Changes to a nanobody against phosphopantetheinyl transferase

The target was phosphopantetheinyl transferase from Ignavibacterium.

Target sequence: MNIANSEIHIYSINITEPEYDFQKLKEVFSQDEKERVSDYKFIKDRERAIVTFYFRRRILSEYTGKRPEELSFKKNNSGKPLIDIPEYDHLKFNYSHSGEMIIYAISKDSEIGVDIELVKEIPDMNALVENYFSKEEIQVFKNMDNRNDQTNLFYKIWTRKEALVKASGKGISDDLSQINIITDKPDFNNPQKFFYREKHWILSGLSVPENYIATVAYESAKPKEIIYFNEFSII

Starting nanobody, numbered sequentially along its chain: EVQLVESGGGLVQAGGSLRLFCAASGFTVSDYDIAWLRQAPGKRREWVALIDTDGNTEYADSVKDRFTISRDNAKNTVSLQMNSLKPEDTAIYFCARVYLGFPALWGQGTQVTVSS

In silico complex, binder last:
């Protein structure tokens, strides 16, 4: 599969549907992945890990021409996984899971990050807002008088911050409160240009099931075309 | 009132052991991800260990195989067993309630000092 520099590829994988043959999925794993999967106490966490590691390999095999078992991975200093094959350094990826969904984001040459969250009531929402939102964001949040609107705004801001930090690859060395997602006329339905850590980024909301909120962030001066795939695109 | 209170810190010689305790009030520890964080003088606060609602554990590379996080649901506490302590483990240790992968609330901390 080819990816143009003007494109972002998004894969949406459901962890529980279809039913997977987990033993077959593990056949392509490295020894490290086999050990990590076996360390999970609960079968649901183990099954999520198996699906996550399998589709990481299966998706990237489409872009490299290598078999899934031939791929090698490393981590940067912040723990972000990278392809450990020098001729494919241009192939950037990131993934995130929440609830029953895994999202993978793929780009050519652009650093990329993605975050997905199942929308739930947040017991610590006010504490997280006070700790990690900018002063401007806190003001907008506190001026809302509807808890459902607050929850939706929270996840829209949160997933943008998370995606941006993951895309930068530097981890949380910066205070998230220094990142201000709010604009004069916020429009979360369109790509947002952002300057962060001396680079230009694009933040875009992703098309995901109704009870989820997801954001992709990638290094670019201009928005790219987002192309969506699912597990049936690559099985 | 939601509170986390850390205890068990102190002075110990290198190679020694300490056990830290986090007592929670106002909530049930098994309903949340709970972490130990630490902050050495002049350094940023860093993750040490995490136990999730299902009991899965994660550790920073620097403490893996030396530290063990555990939860006692009957006492509503989380503990950190620290073995083979090194001078670089010297820090204030905080117990935190975690949501969405980030510390939301934490206690005042307990000092651990490892002498050579």

All structures and binding effects described here were inferred by computation, and none was observed in an experiment.

The first candidate carried L100M in the binder's CDR3 loop, where Leu100 packed against the target's Phe154 and Trp158. It came out about level with the starting design in the prediction, so the start remained the current lead. Methionine kept both contacts and also reached the target's Glu117 and Tyr155. Either hydrophobic side chain seemed to suit this aromatic patch, and the extra reach brought no clear benefit.

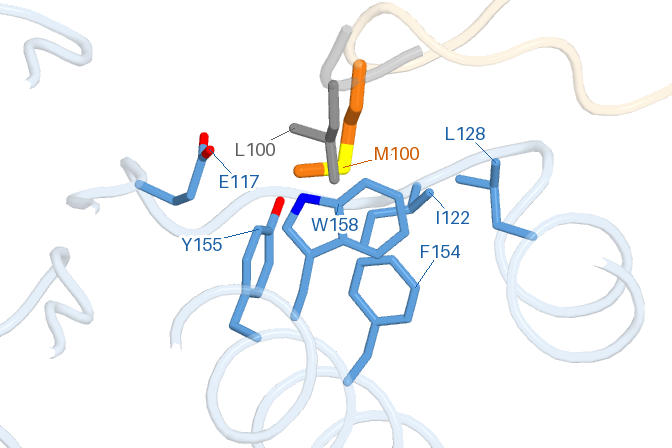
L100M, with the old side chain in gray, the new one in orange and target residues in blue, including Glu117, Phe154, Tyr155 and Trp158. These views use one predicted model apiece and draw its polar contacts as dashes; the text follows the consensus of the predictions, so the two can differ.

In CDR2, D54G removed an aspartate that lay against the target's Phe42 and close to its Asp45. This candidate came out ahead in the prediction and became the current lead. Gly54 only grazed the target's Lys41, Phe42 and Asp45, while binder Asn56 gained packing against target Tyr40. Relief of the repulsion between two carboxylates probably outweighed the lost packing.

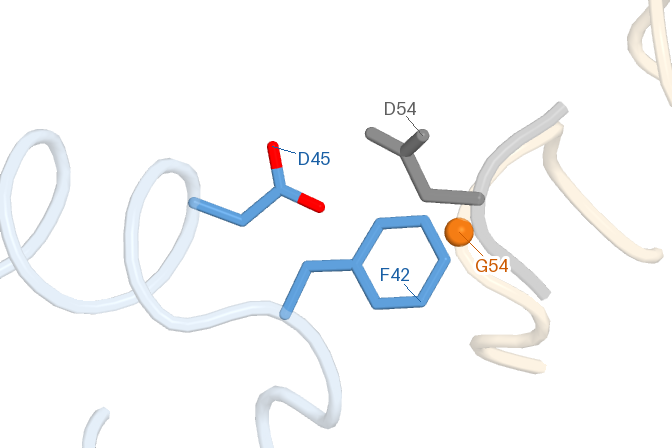
D54G beside the target's Phe42 and Asp45.

R97P replaced the CDR3 arginine that formed a salt bridge with the target's Asp124. The prediction put it far behind the current lead. No reliable pose emerged, so its contacts could not be read. Proline both removes the positive charge and restricts the backbone, and either effect could have been responsible.

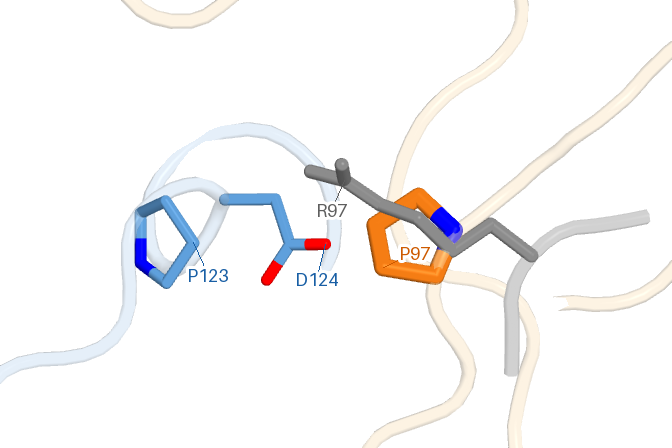
R97P with the target's Pro123 and Asp124.

Y99E altered a CDR3 tyrosine that rested on the target's Ile122, Pro123 and Leu128. It came out ahead in the prediction and was carried forward with D54G. Glu99 packed against the target's Ile122, Asp124 and Leu128, despite sharing a negative charge with Asp124. Binder Leu100 also gained contact with target Ile122 and Leu128, and binder Trp106 with target Asn131. Removing the bulky ring may have let the loop settle more closely.

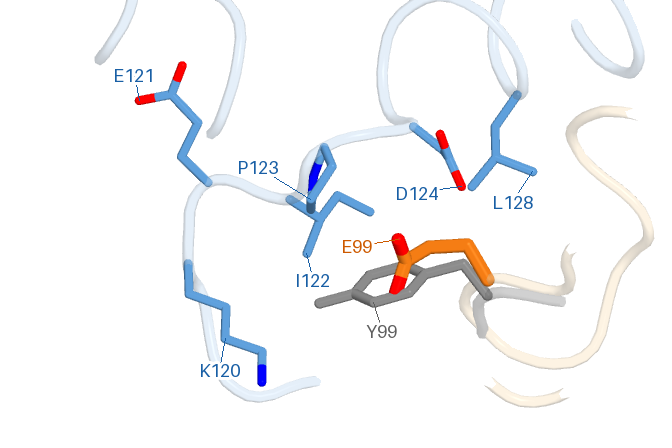
Y99E among the target's Ile122, Pro123, Asp124 and Leu128.

N56D put a negative charge in CDR2, where Asn56 made only glancing contact with the target's Asp39, Tyr40 and Lys41. The candidate fell far behind in the prediction. The binder shifted its pose, and Asp56 formed salt bridges with the target's Arg36 and Lys75. An acid may have been unwelcome near the target's Asp39 and Asp45, and the new salt bridges apparently did not make up for the altered fit.

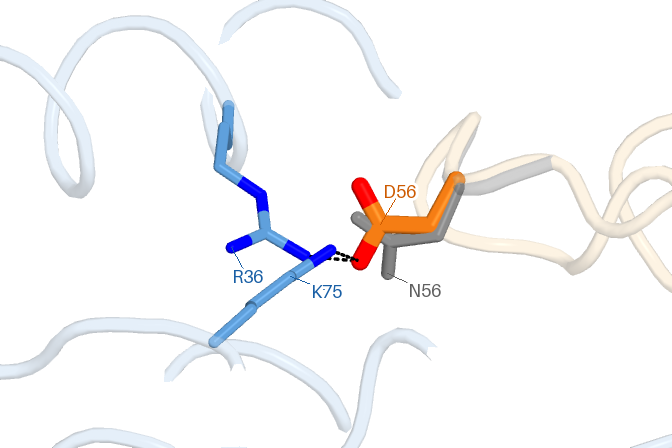
N56D with the target's Arg36 and Lys75, the old binder laid onto the new pose.

With P103F, phenylalanine replaced a CDR3 proline whose backbone made a hydrogen bond to the target's Tyr132. In the prediction it came out far behind. The backbone now bonded to both Asn131 and Tyr132 of the target, while binder Tyr32 lost its contact with target Pro123. These contacts hardly explained so large a drop, but proline may have been holding the loop in shape.

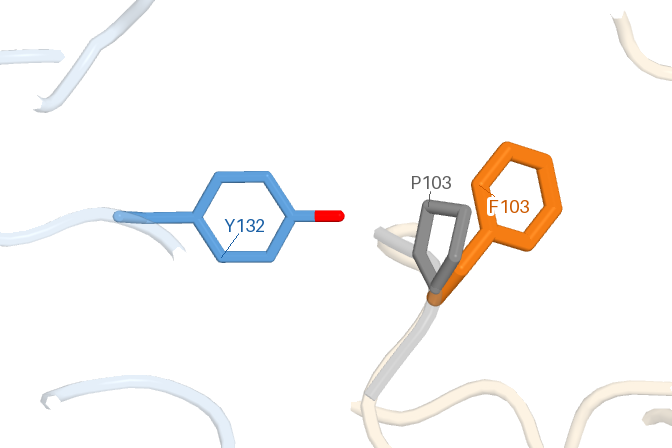
P103F next to the target's Tyr132.

A104P changed the neighbouring CDR3 alanine, which packed against the target's Asp124 and Leu128 and made a backbone hydrogen bond to its Asn131. This candidate landed far behind in the prediction, and it could not be placed on the target with confidence. Proline lacks a backbone amide hydrogen and adds a rigid ring, so it may have broken that bond or crowded a close fit.

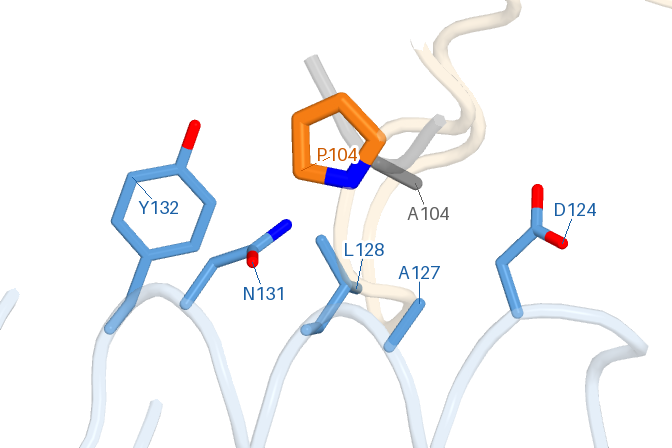
A104P laid onto the earlier design's pose, near the target's Asp124, Leu128 and Asn131.

E99V replaced the binder glutamate that touched the target's Ile122, Leu128 and like-charged Asp124. The prediction placed it about level, and Glu99 stayed. Valine packed against the target's Asp124 and Leu128, and binder Leu105 picked up contact with that aspartate too. Since a small neutral residue did as well as an acid, the earlier gain here probably came from losing tyrosine's bulk.

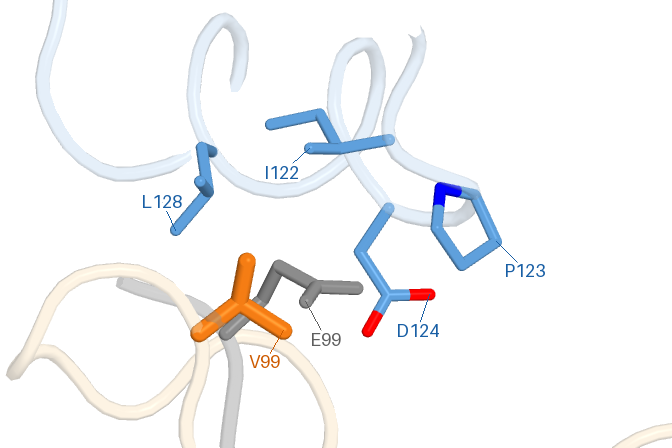
E99V with the target's Ile122, Asp124 and Leu128.

F102Q changed a CDR3 phenylalanine nestled among the target's Tyr132, Trp158, Glu162, Ile172 and Leu176. It came out behind in the prediction. Glutamine kept the target's Tyr132, Trp158 and Leu176 and hydrogen bonded to Glu162, but lost Ile172. Elsewhere, target Asp45 gained a hydrogen bond from binder Asn56 and came near the like charge of binder Asp52. A neutral hydrogen bond apparently could not replace the ring's broad packing surface.

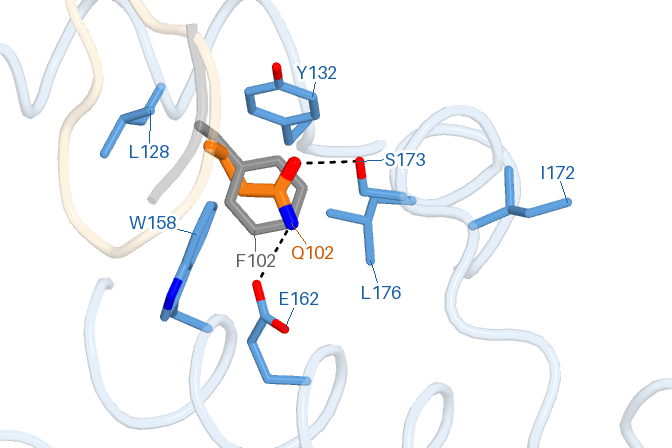
F102Q among the target's Tyr132, Trp158, Glu162, Ile172 and Leu176.

In CDR1, Y32N exchanged a tyrosine that lay against the target's Pro123. The result was far behind the current lead in the prediction. Asn32 made no lasting contact with the target. Aromatic rings stack well on proline, and asparagine was probably too short to reach, though the tyrosine may also have supported the binder's own loops.

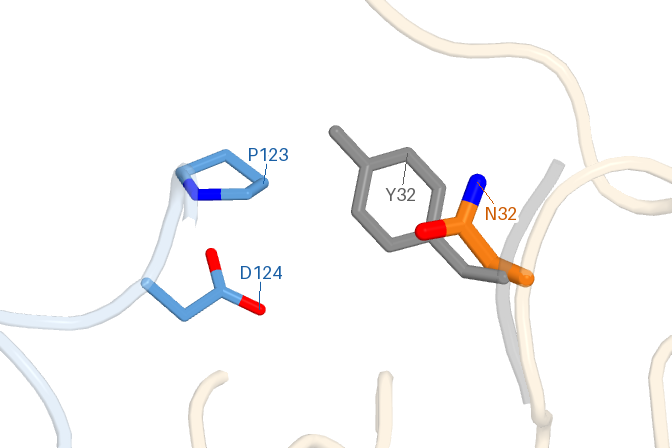
Y32N near the target's Pro123 and Asp124.

L105R replaced the CDR3 leucine that touched the target's Ala127. It came out neither ahead nor behind in the prediction and was not kept. Arg105 formed a salt bridge with target Asp124, while binder Tyr32 lost its packing on target Pro123. Gains and losses may have cancelled, or the aspartate, already paired with binder Arg97, had little more to offer.

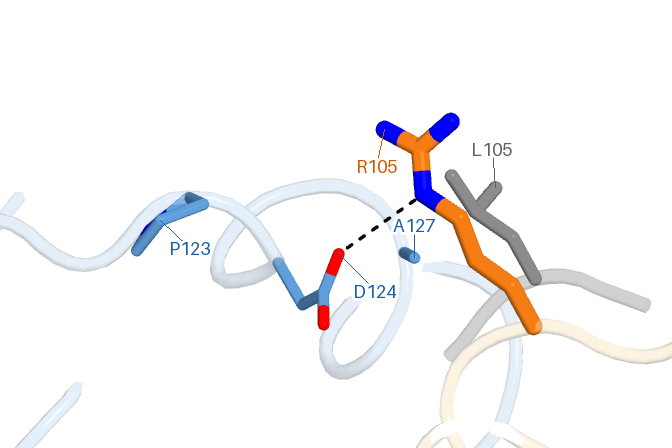
L105R with the target's Pro123, Asp124 and Ala127.

F102Y added a hydroxyl to the binder ring that contacted the target's Tyr132, Trp158, Glu162, Ile172 and Leu176. The two designs were about even in the prediction, leaving the current lead in place. Tyrosine hydrogen bonded to target Glu162 and kept all of that packing except Ile172. Retaining a large, flat side chain probably explained why it fared better than glutamine.

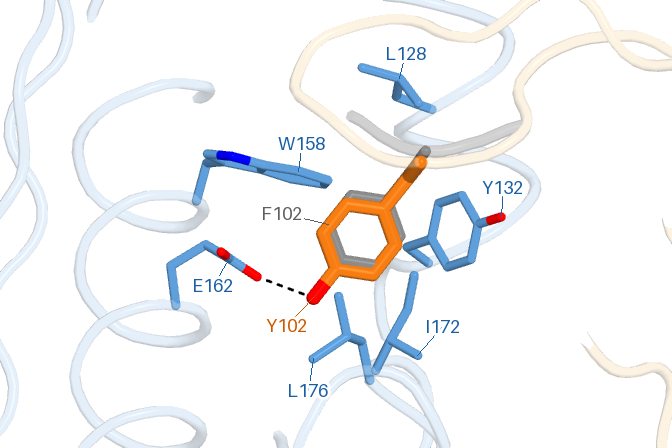
F102Y with the target's Tyr132, Trp158, Glu162, Ile172 and Leu176.

F102I put a branched aliphatic residue in place of the same ring, which spanned the target pocket from Tyr132 and Trp158 to Glu162, Ile172 and Leu176. The prediction left it far behind. Isoleucine touched only the target's Tyr132 and Trp158. Binder Glu99 also lost target Leu128, and binder Leu100 lost target Ile122 and Leu128. Hydrophobicity alone seemed insufficient, as a short, branched side chain probably underfilled the pocket and disturbed the loop.

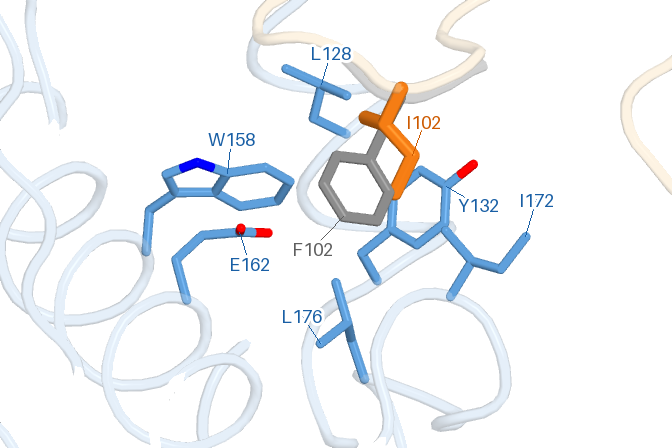
F102I among the target's Leu128, Tyr132, Trp158 and Leu176.

F102R brought a positive charge to where binder Phe102 met the target's Tyr132, Trp158, Glu162, Ile172 and Leu176. It came out ahead in the prediction and joined D54G and Y99E in the current lead. Arginine packed against the target's Tyr132, Trp158 and Leu176 and formed a salt bridge with Glu162. Its long chain and flat guanidinium group probably replaced much of the ring's packing while matching the pocket's negative charge.

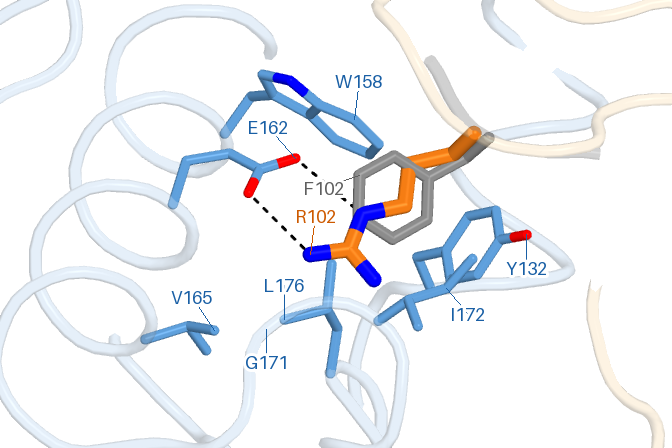
F102R with the target's Tyr132, Trp158, Glu162 and Leu176.

P103L substituted leucine for the CDR3 proline whose backbone bonded to the target's Tyr132. This candidate dropped far behind in the prediction. Like phenylalanine, Leu103 made backbone hydrogen bonds to the target's Asn131 and Tyr132, and here binder Ala104 lost its packing on target Leu128. Both replacements suggested that proline's hold on the loop mattered more than an added hydrogen bond.

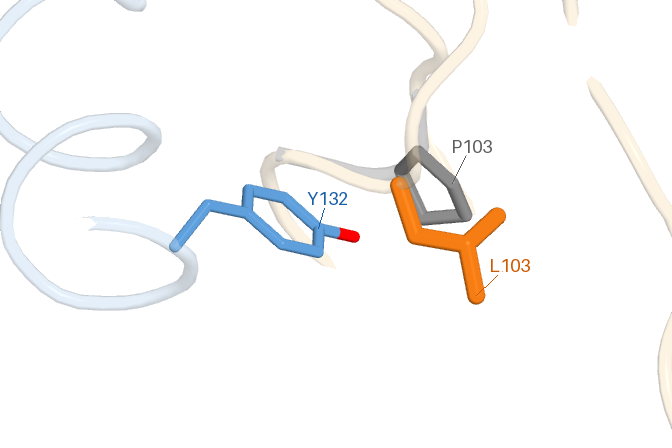
P103L beside the target's Tyr132.

D33T changed a CDR1 aspartate that had no persistent contact with the target. It came out about level in the prediction and was not adopted. Threonine likewise found no steady partner, and binder Tyr32 lost its contact with target Pro123. That loss carried no clear cost here or with L105R, so it was unlikely to be the whole explanation for Y32N.

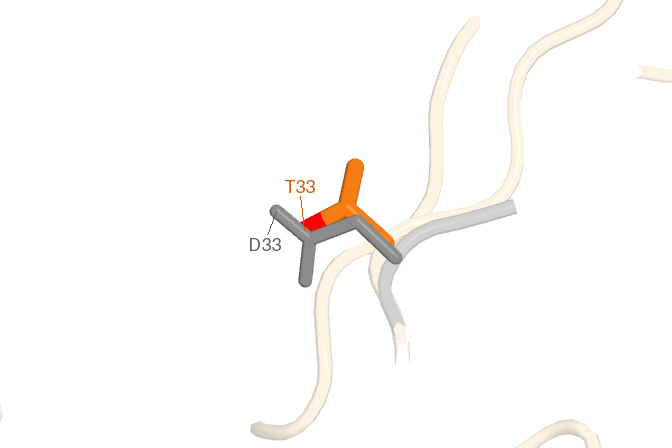
D33T, with no target residue close enough to be drawn.

The best design overall combined D54G, Y99E and F102R. It came out far ahead of the starting nanobody in the prediction, and its interface was modelled with confidence.

Final sequence: EVQLVESGGGLVQAGGSLRLFCAASGFTVSDYDIAWLRQAPGKRREWVALIDTGGNTEYADSVKDRFTISRDNAKNTVSLQMNSLKPEDTAIYFCARVELGRPALWGQGTQVTVSS

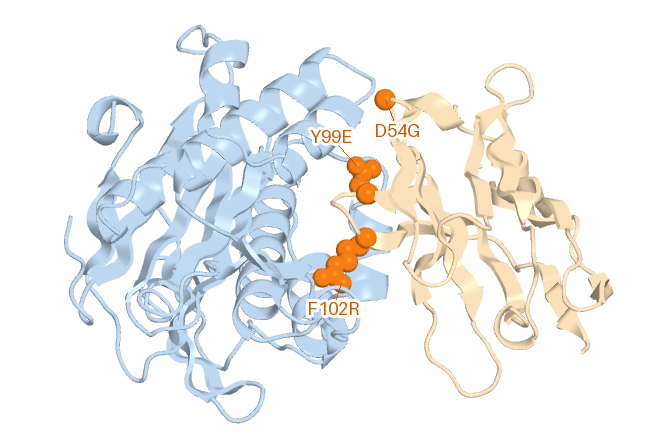
The whole final complex, with the target in pale blue, the binder in pale orange and the side chains that differ from the start as orange spheres.

Against this target, the predictions favored an interface carried mainly by CDR3. Binder position 102 did best with arginine, long enough to pack against the target's Tyr132, Trp158 and Leu176 and charged to pair with its Glu162. Aromatic rings came next, ahead of glutamine and far ahead of isoleucine. Position 100 suited leucine or methionine against the target's Phe154 and Trp158, and position 99 suited something smaller than tyrosine beside the target's Leu128. Position 105 accepted either leucine or arginine.

The predictions also favored keeping binder Arg97 paired with target Asp124, binder Pro103 and Ala104 with their backbone bonds to target Tyr132 and Asn131, and the tyrosine at binder position 32. In CDR2, which faced the target's acidic Asp39 and Asp45, they preferred the neutral Gly54 and Asn56. The choices to avoid in the binder were aspartate at 54 or 56, proline at 97 or 104, a bulky replacement for Pro103, asparagine at 32, and a short, branched side chain at 102.